# Designing a minibinder for a Prevotellaceae GIY-YIG nuclease

An arginine projects from a helix of the target, a GIY-YIG nuclease family protein from Prevotellaceae, into a cluster of aromatic, polar and acidic side chains on a 75-residue minibinder. All structures and binding changes here come from computational prediction, not from measurement.

Target sequence: MENFKLFDPMTMDSNTLPNVAGNYVFLLRKGNQLPKVDIEPQIPEVTLDGNTYQAIYTGIASESLRQRVYRTHFVGNNASRSTLRKSIGSLFGYDLIPRKEGDLKHKKFKLADEEKLTEWMMSNLLLAFVENADPESMEVKLIAELNPPLNLDKNTNMVNKEFRALLSKLRCRPVI

Starting binder: NLFAELLSGGTRSLSPEGKRRRFARFLIHLNEEREENGLDDAADDDDDDSDKMSKQQKKNFKETEALEEEFMSAQ

Computed backbone of the complex, before any changes:
């Protein structure tokens, strides 16, 4: 993670995230933890600028780090566009509802739960990012090397297999 | 109008962190309004983890950038 820069949504403007493609890693702030569930994950650590952080999720922005990280993940209201939001909200036990009436495919949380989720993510998470015009190969490497607990797709690591199975079940609960 | 209400709440007493929190909350409501009005087209993208912006998403992004700049510069 030598070329990664830190973004803190509480102290930095969103334009700190460049409007270009890249890779990112979501980090827990020191002393913070994921919502507690029956199976506790092993969370890998990364070093950025001499500081150690717990890495929970890695992803890519194919067009804009600012749009993907800030507008969609941090301050979105739509878990149907953010696997990260869907996962964290599901760990909180929030109920999935259709994104809109008649939508059988896309699920989100109700507005009040999306508001709580945004407040939690801004207060509890940091982000490491790097500009990269071709981010897919680095994503594969980061998932393989870090095994972040919230990366379900493209992740075959036996560590956290039970946690990922629990999370997958939580995300597939019946719509209420 | 949601943005007019955001500005009318007074911004002079807010720290930079306070402004960011208020704008983030505004964004949640703005995005909800966009969804209710059909301005958040999910039909173009079925993959939550790999994101290419639809035409509507690009338009929304540009509009939101302009609102954020105006709000953060407000006295």

That arginine is target R71, and the cluster belongs to the binder's helix 3. The binder's helix 2 runs from target M10 to K108, and an acidic loop between the two helices passes target R68, R81 and K86. Each design is made from the running best, and its mutations are carried forward only if it improves on it.

## 1. E65D

E65D is predicted to bind better than the start and becomes the running best. On helix 3, aspartate makes the same salt bridges to target R66 and R71 as glutamate did. The shorter side chain may hold its charge in place with less loss of flexibility, though the contacts alone do not explain the gain.

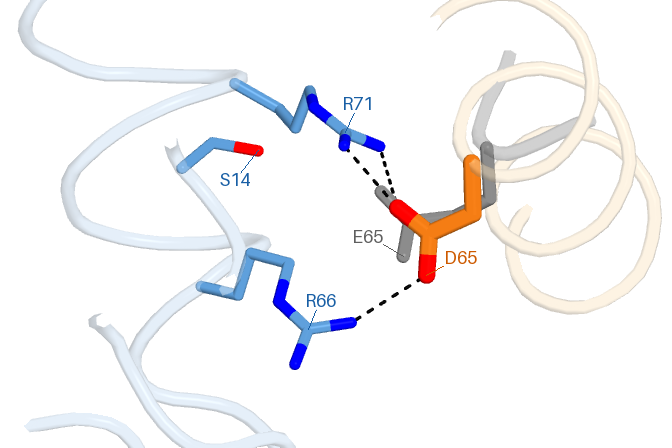
E65D with target S14, R66 and R71, showing the old side chain in gray, the new one in orange and target residues in blue. Dashes in these pictures mark polar contacts in a single prediction; the text counts only contacts that most of the models share.

## 2. R21L

R21L is predicted to be beneficial and joins D65 in the running best. The helix 2 arginine lies against target M10 and pairs with E119. Leucine gives up the charge but nestles among target M10, E119 and M122, while binder R25 takes over the salt bridge. A compact hydrophobic side chain probably suits this methionine-lined patch better.

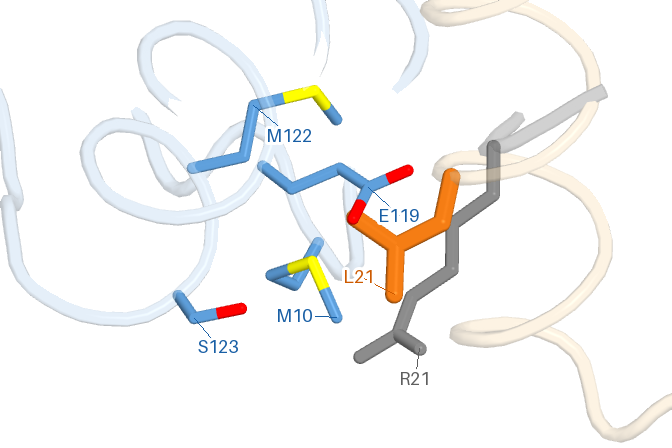
R21L with target M10, E119, M122 and S123.

## 3. E35D

E35D is predicted to be neutral and is not kept. On helix 2, glutamate hydrogen-bonds to target N77 and forms salt bridges with R99 and K108. The shorter aspartate reaches only R99, which suggests that the other links add little.

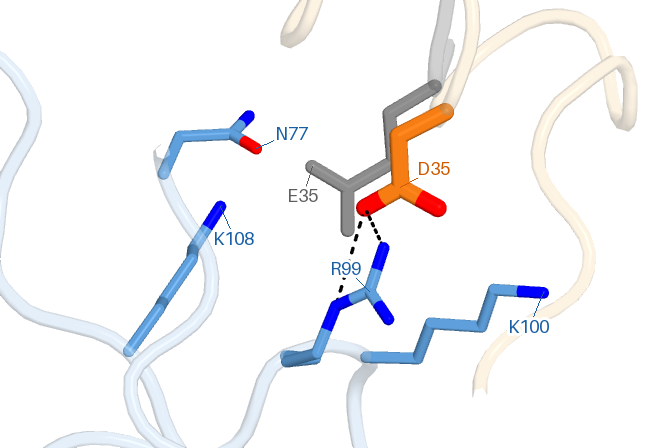
E35D with target N77, R99, K100 and K108.

## 4. D45E and M53E

Together, D45E and M53E leave predicted binding about the same, and neither is kept. Loop residue 45 merely shifts from grazing target R81 to grazing S80. Binder E53 retains methionine's contact with target Q67, but loses a backbone hydrogen bond to target E63 and brings a like charge near it. The loop may be flexible enough to absorb this.

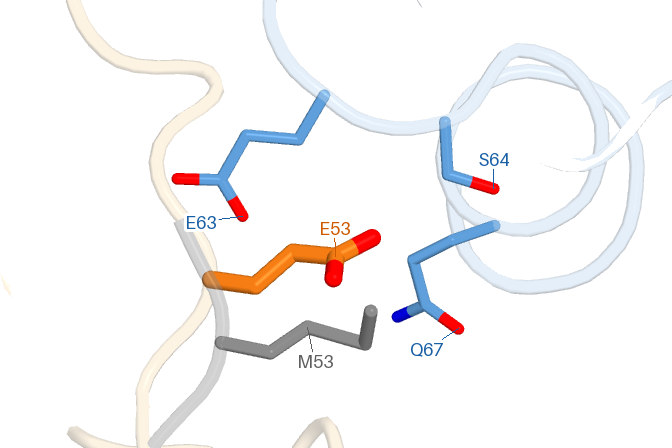
M53E with target E63, S64 and Q67.

## 5. L21E and D48E

The design with L21E and D48E is predicted to bind far worse and is discarded. Glutamate at 21 loses leucine's contacts with target E119 and M122 and hardly reaches M10. In the loop, binder E48 gains salt bridges to target K86 and R171, where aspartate only skimmed S80. Placing an acid beside the methionines and E119 is the likelier cause, but neither mutation is tested alone.

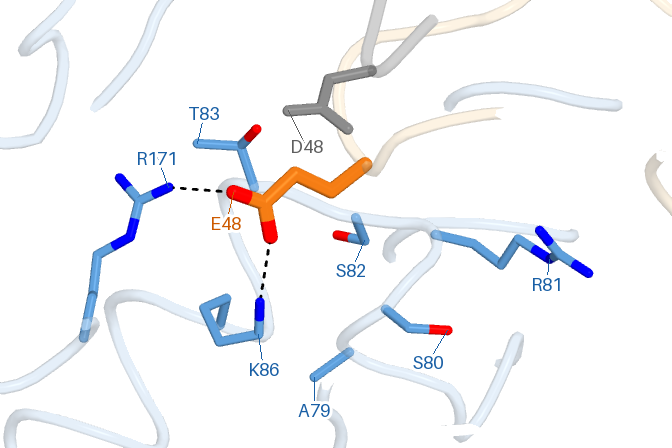
D48E with target S80, R81, K86 and R171.

## 6. D46E

D46E makes little predicted difference, so the running best stands. This loop residue stays against target K105 but loses its salt bridge to it. Such pairs compete with water, which may be why this one is dispensable.

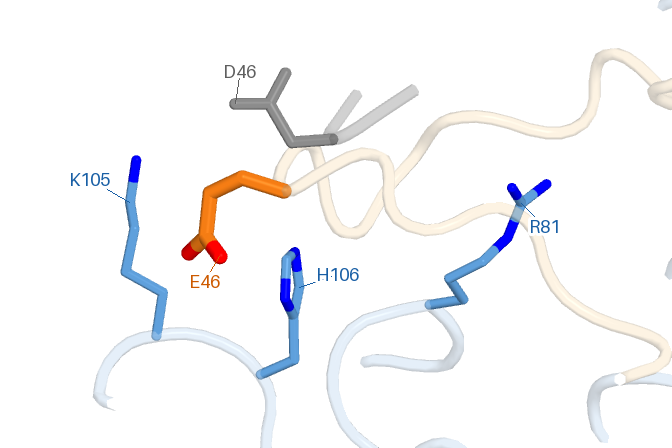
D46E with target R81, K105 and H106.

## 7. E32W and D65R

Combining E32W with D65R is predicted to be deleterious, and both are dropped. On helix 2, tryptophan trades a salt bridge with target K108 for contact with N77, K108, K110 and L111. On helix 3, arginine leaves target R66 and R71 for D13, S14 and N15. Both mutations remove an acid from a basic patch, so either could be responsible.

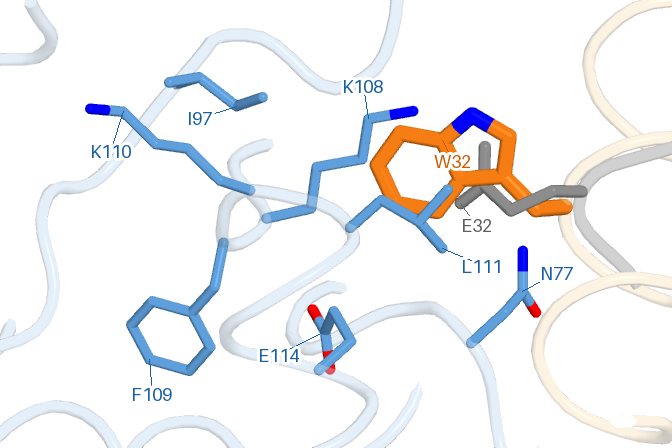
E32W with target N77, K108, K110 and L111.

## 8. L21I and A43Y

L21I with A43Y is predicted to be neutral, and the pair is not adopted. Isoleucine touches target M10, E119 and M122 just as leucine does, suggesting that hydrophobic character matters more here than branching. In the loop, tyrosine rests against target R81, which alanine scarcely reached, with no evident net benefit.

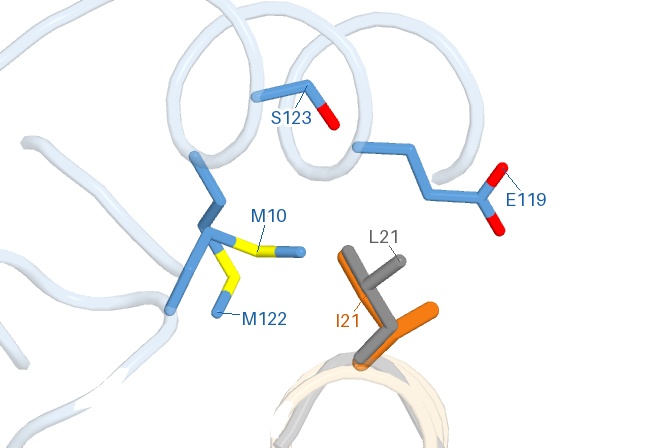
L21I with target M10, E119, M122 and S123.

## 9. R25K and E35W

With R25K and E35W, predicted binding holds level and the running best is unchanged. On helix 2, lysine keeps arginine's salt bridge to target E119 but not the one to E115. Tryptophan lies against target R99 and gives up all of glutamate's polar links, again implying that position 35 need not be charged.

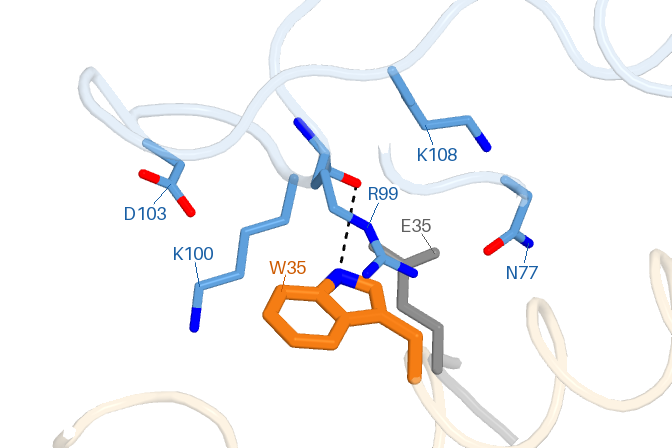
E35W with target N77, R99, D103 and K108.

## 10. R20Q and N60V

The pair R20Q and N60V is predicted to bind about as well as the running best and is set aside. On helix 2, glutamine replaces the salt bridge to target D13 with a hydrogen bond, and touches P9 and M10 where arginine spanned M10 to M12. On helix 3, valine loses asparagine's marginal contact with target R71. Neither original side chain appears essential.

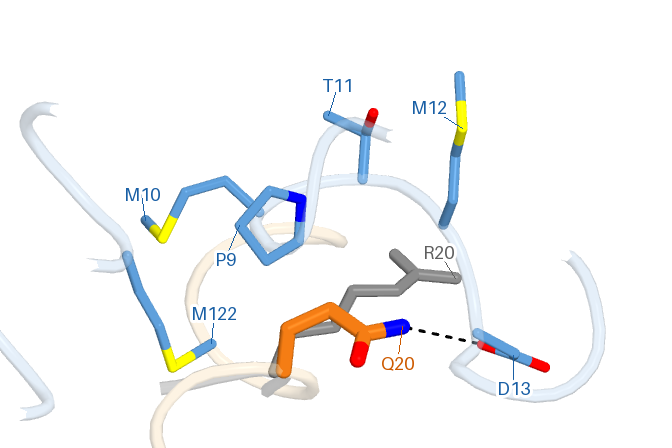
R20Q with target P9, M10, T11, M12 and D13.

## 11. E17Q and A24R

E17Q plus A24R is predicted to bind worse and is not carried forward. Both lie on helix 2. Glutamine largely loses glutamate's contact with target M10, while arginine keeps alanine's contact with target M122 and adds V75. Binder R20 and L21 also stop resting against M10. The bulky arginine may push the helix off this patch, although E17Q could contribute.

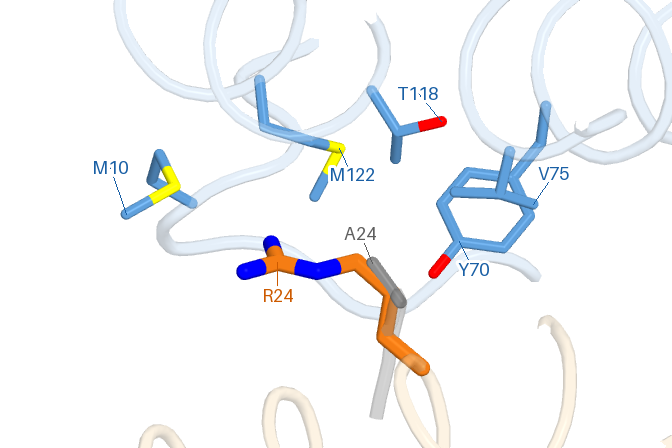
A24R with target M10, Y70, V75, T118 and M122.

## 12. A43Y and K52L

A43Y and K52L together are predicted to be neutral, so neither is retained. Tyrosine now meets target H106, whereas alanine brushed R81, and leucine touches target E63 as lysine did. Tyrosine's change of partner from design 8 suggests that this stretch of loop has no fixed pocket.

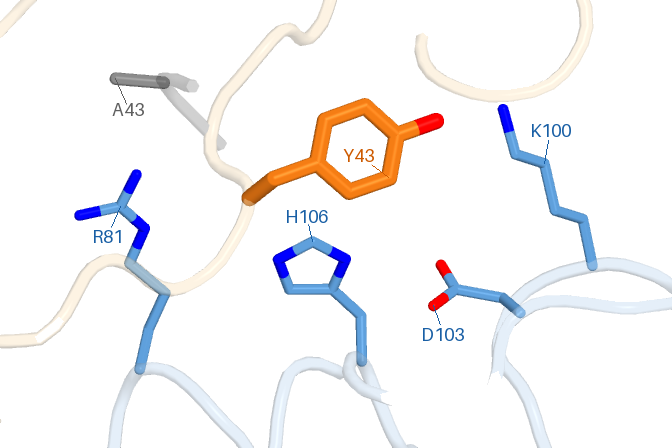
A43Y with target R81, K100, D103 and H106, the old binder laid onto the new pose.

## 13. K52H

Predicted binding is essentially unchanged by K52H, and lysine stays. Where lysine simply lies against target E63, histidine hydrogen-bonds to it, and its backbone bonds to target R81. These loop bonds may only replace ones otherwise made with water.

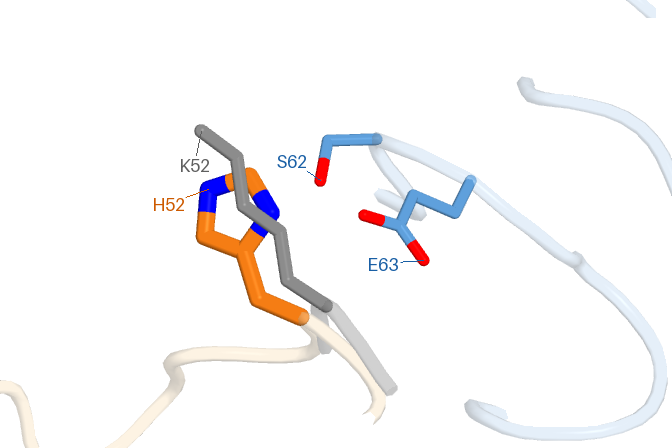
K52H with target S62 and E63.

## 14. D48S

D48S is predicted to be neutral and is left out. A glancing contact with target S80 becomes a hydrogen bond between the two backbones, while binder M53 loses its backbone bond to target E63. The loop appears not to depend on a charge at 48.

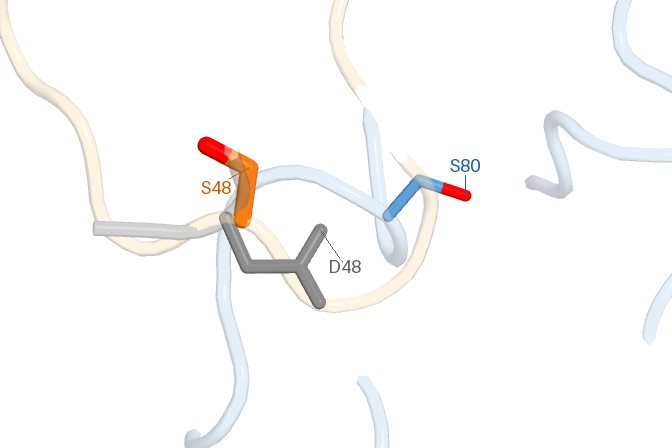
D48S with target S80.

## 15. D51I

D51I has no clear effect on predicted binding, so the running best remains. The loop aspartate touches target A61, S62 and R68 and hydrogen-bonds to S62, whereas isoleucine only grazes S62. New salt bridges from binder D40 and D44 to target R81 and R99, respectively, may compensate.

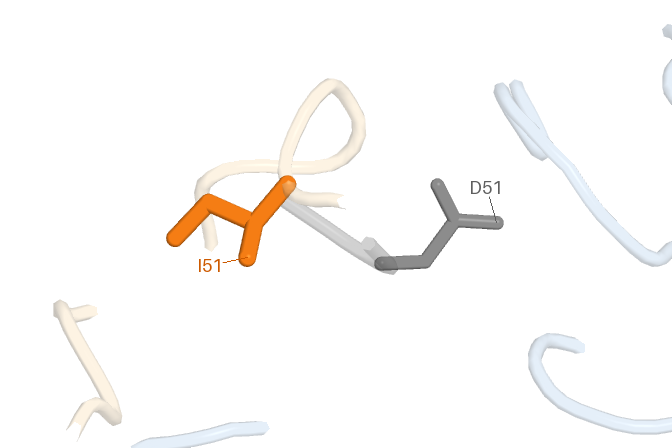
D51I, with the old binder laid onto the new pose and no target residue close enough to draw.

## 16. D47G and M72F

The design carrying D47G and M72F is predicted to bind better and becomes the running best. Loop residue 47 goes from skimming target R81 to skimming S80, and residue 72 on helix 3 hardly reaches target D13 before or after. These contacts do not explain the gain. Glycine might relax the loop or ease repulsion among its acids, but neither mutation can be credited alone.

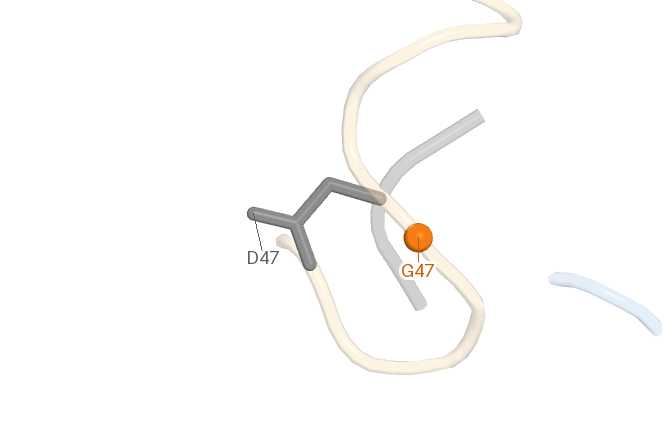
D47G, with no target residue close enough to draw.

## 17. L27Y and E32D

L27Y with E32D is predicted to be deleterious, and neither helix 2 mutation is kept. Tyrosine preserves leucine's contacts with target Y70 and V75 and adds a hydrogen bond to R71. Aspartate still touches target L111 but loses glutamate's salt bridge to K108. That bridge also disappears in design 7, making it a plausible cause, though tyrosine's bulk may matter too.

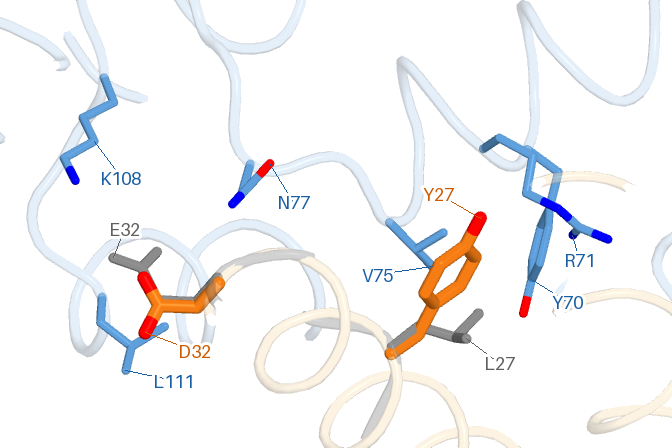
L27Y and E32D with target Y70, R71, V75, K108 and L111.

## What the target wants from a binder

The best design overall is design 16, which carries R21L, D47G, E65D and M72F. It is predicted to bind far better than the start, and its interface is modelled with confidence.

Final binder: NLFAELLSGGTRSLSPEGKRLRFARFLIHLNEEREENGLDDAADDDGDDSDKMSKQQKKNFKETDALEEEFFSAQ

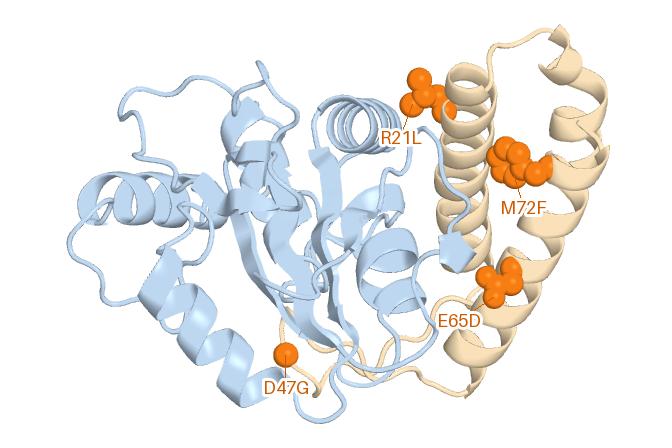
The final complex, with the target in pale blue, the binder in pale orange and side chains that differ from the start as orange spheres.

On helix 2, the predictions favor a hydrophobic face. Leucine or isoleucine at binder position 21 fits against target M10 and M122, with the small binder A24 alongside, while binder L27 and I28 cover target V75. Further along, glutamate at 32 has the length and charge to pair with target K108.

On helix 3, they favor aspartate over glutamate at 65, facing target R66 and R71, with the ring of binder F61 lying against the same arginines.

In the loop, binder D49 bonds to target Y57, R68 and T83, although, like I28 and F61, it is never varied. Most loop mutations, and those at 35, are predicted to be neutral even when they add contacts. Glycine at 47 and phenylalanine at 72 are favored as a pair, for reasons that remain unclear.

The changes to avoid are inferred from paired mutations, so each is less certain. The predictions argue most strongly against an acid at 21, and also against a bulky residue at 24 combined with loss of E17, a positive charge at 65, and substitutions at 32 that give up target K108.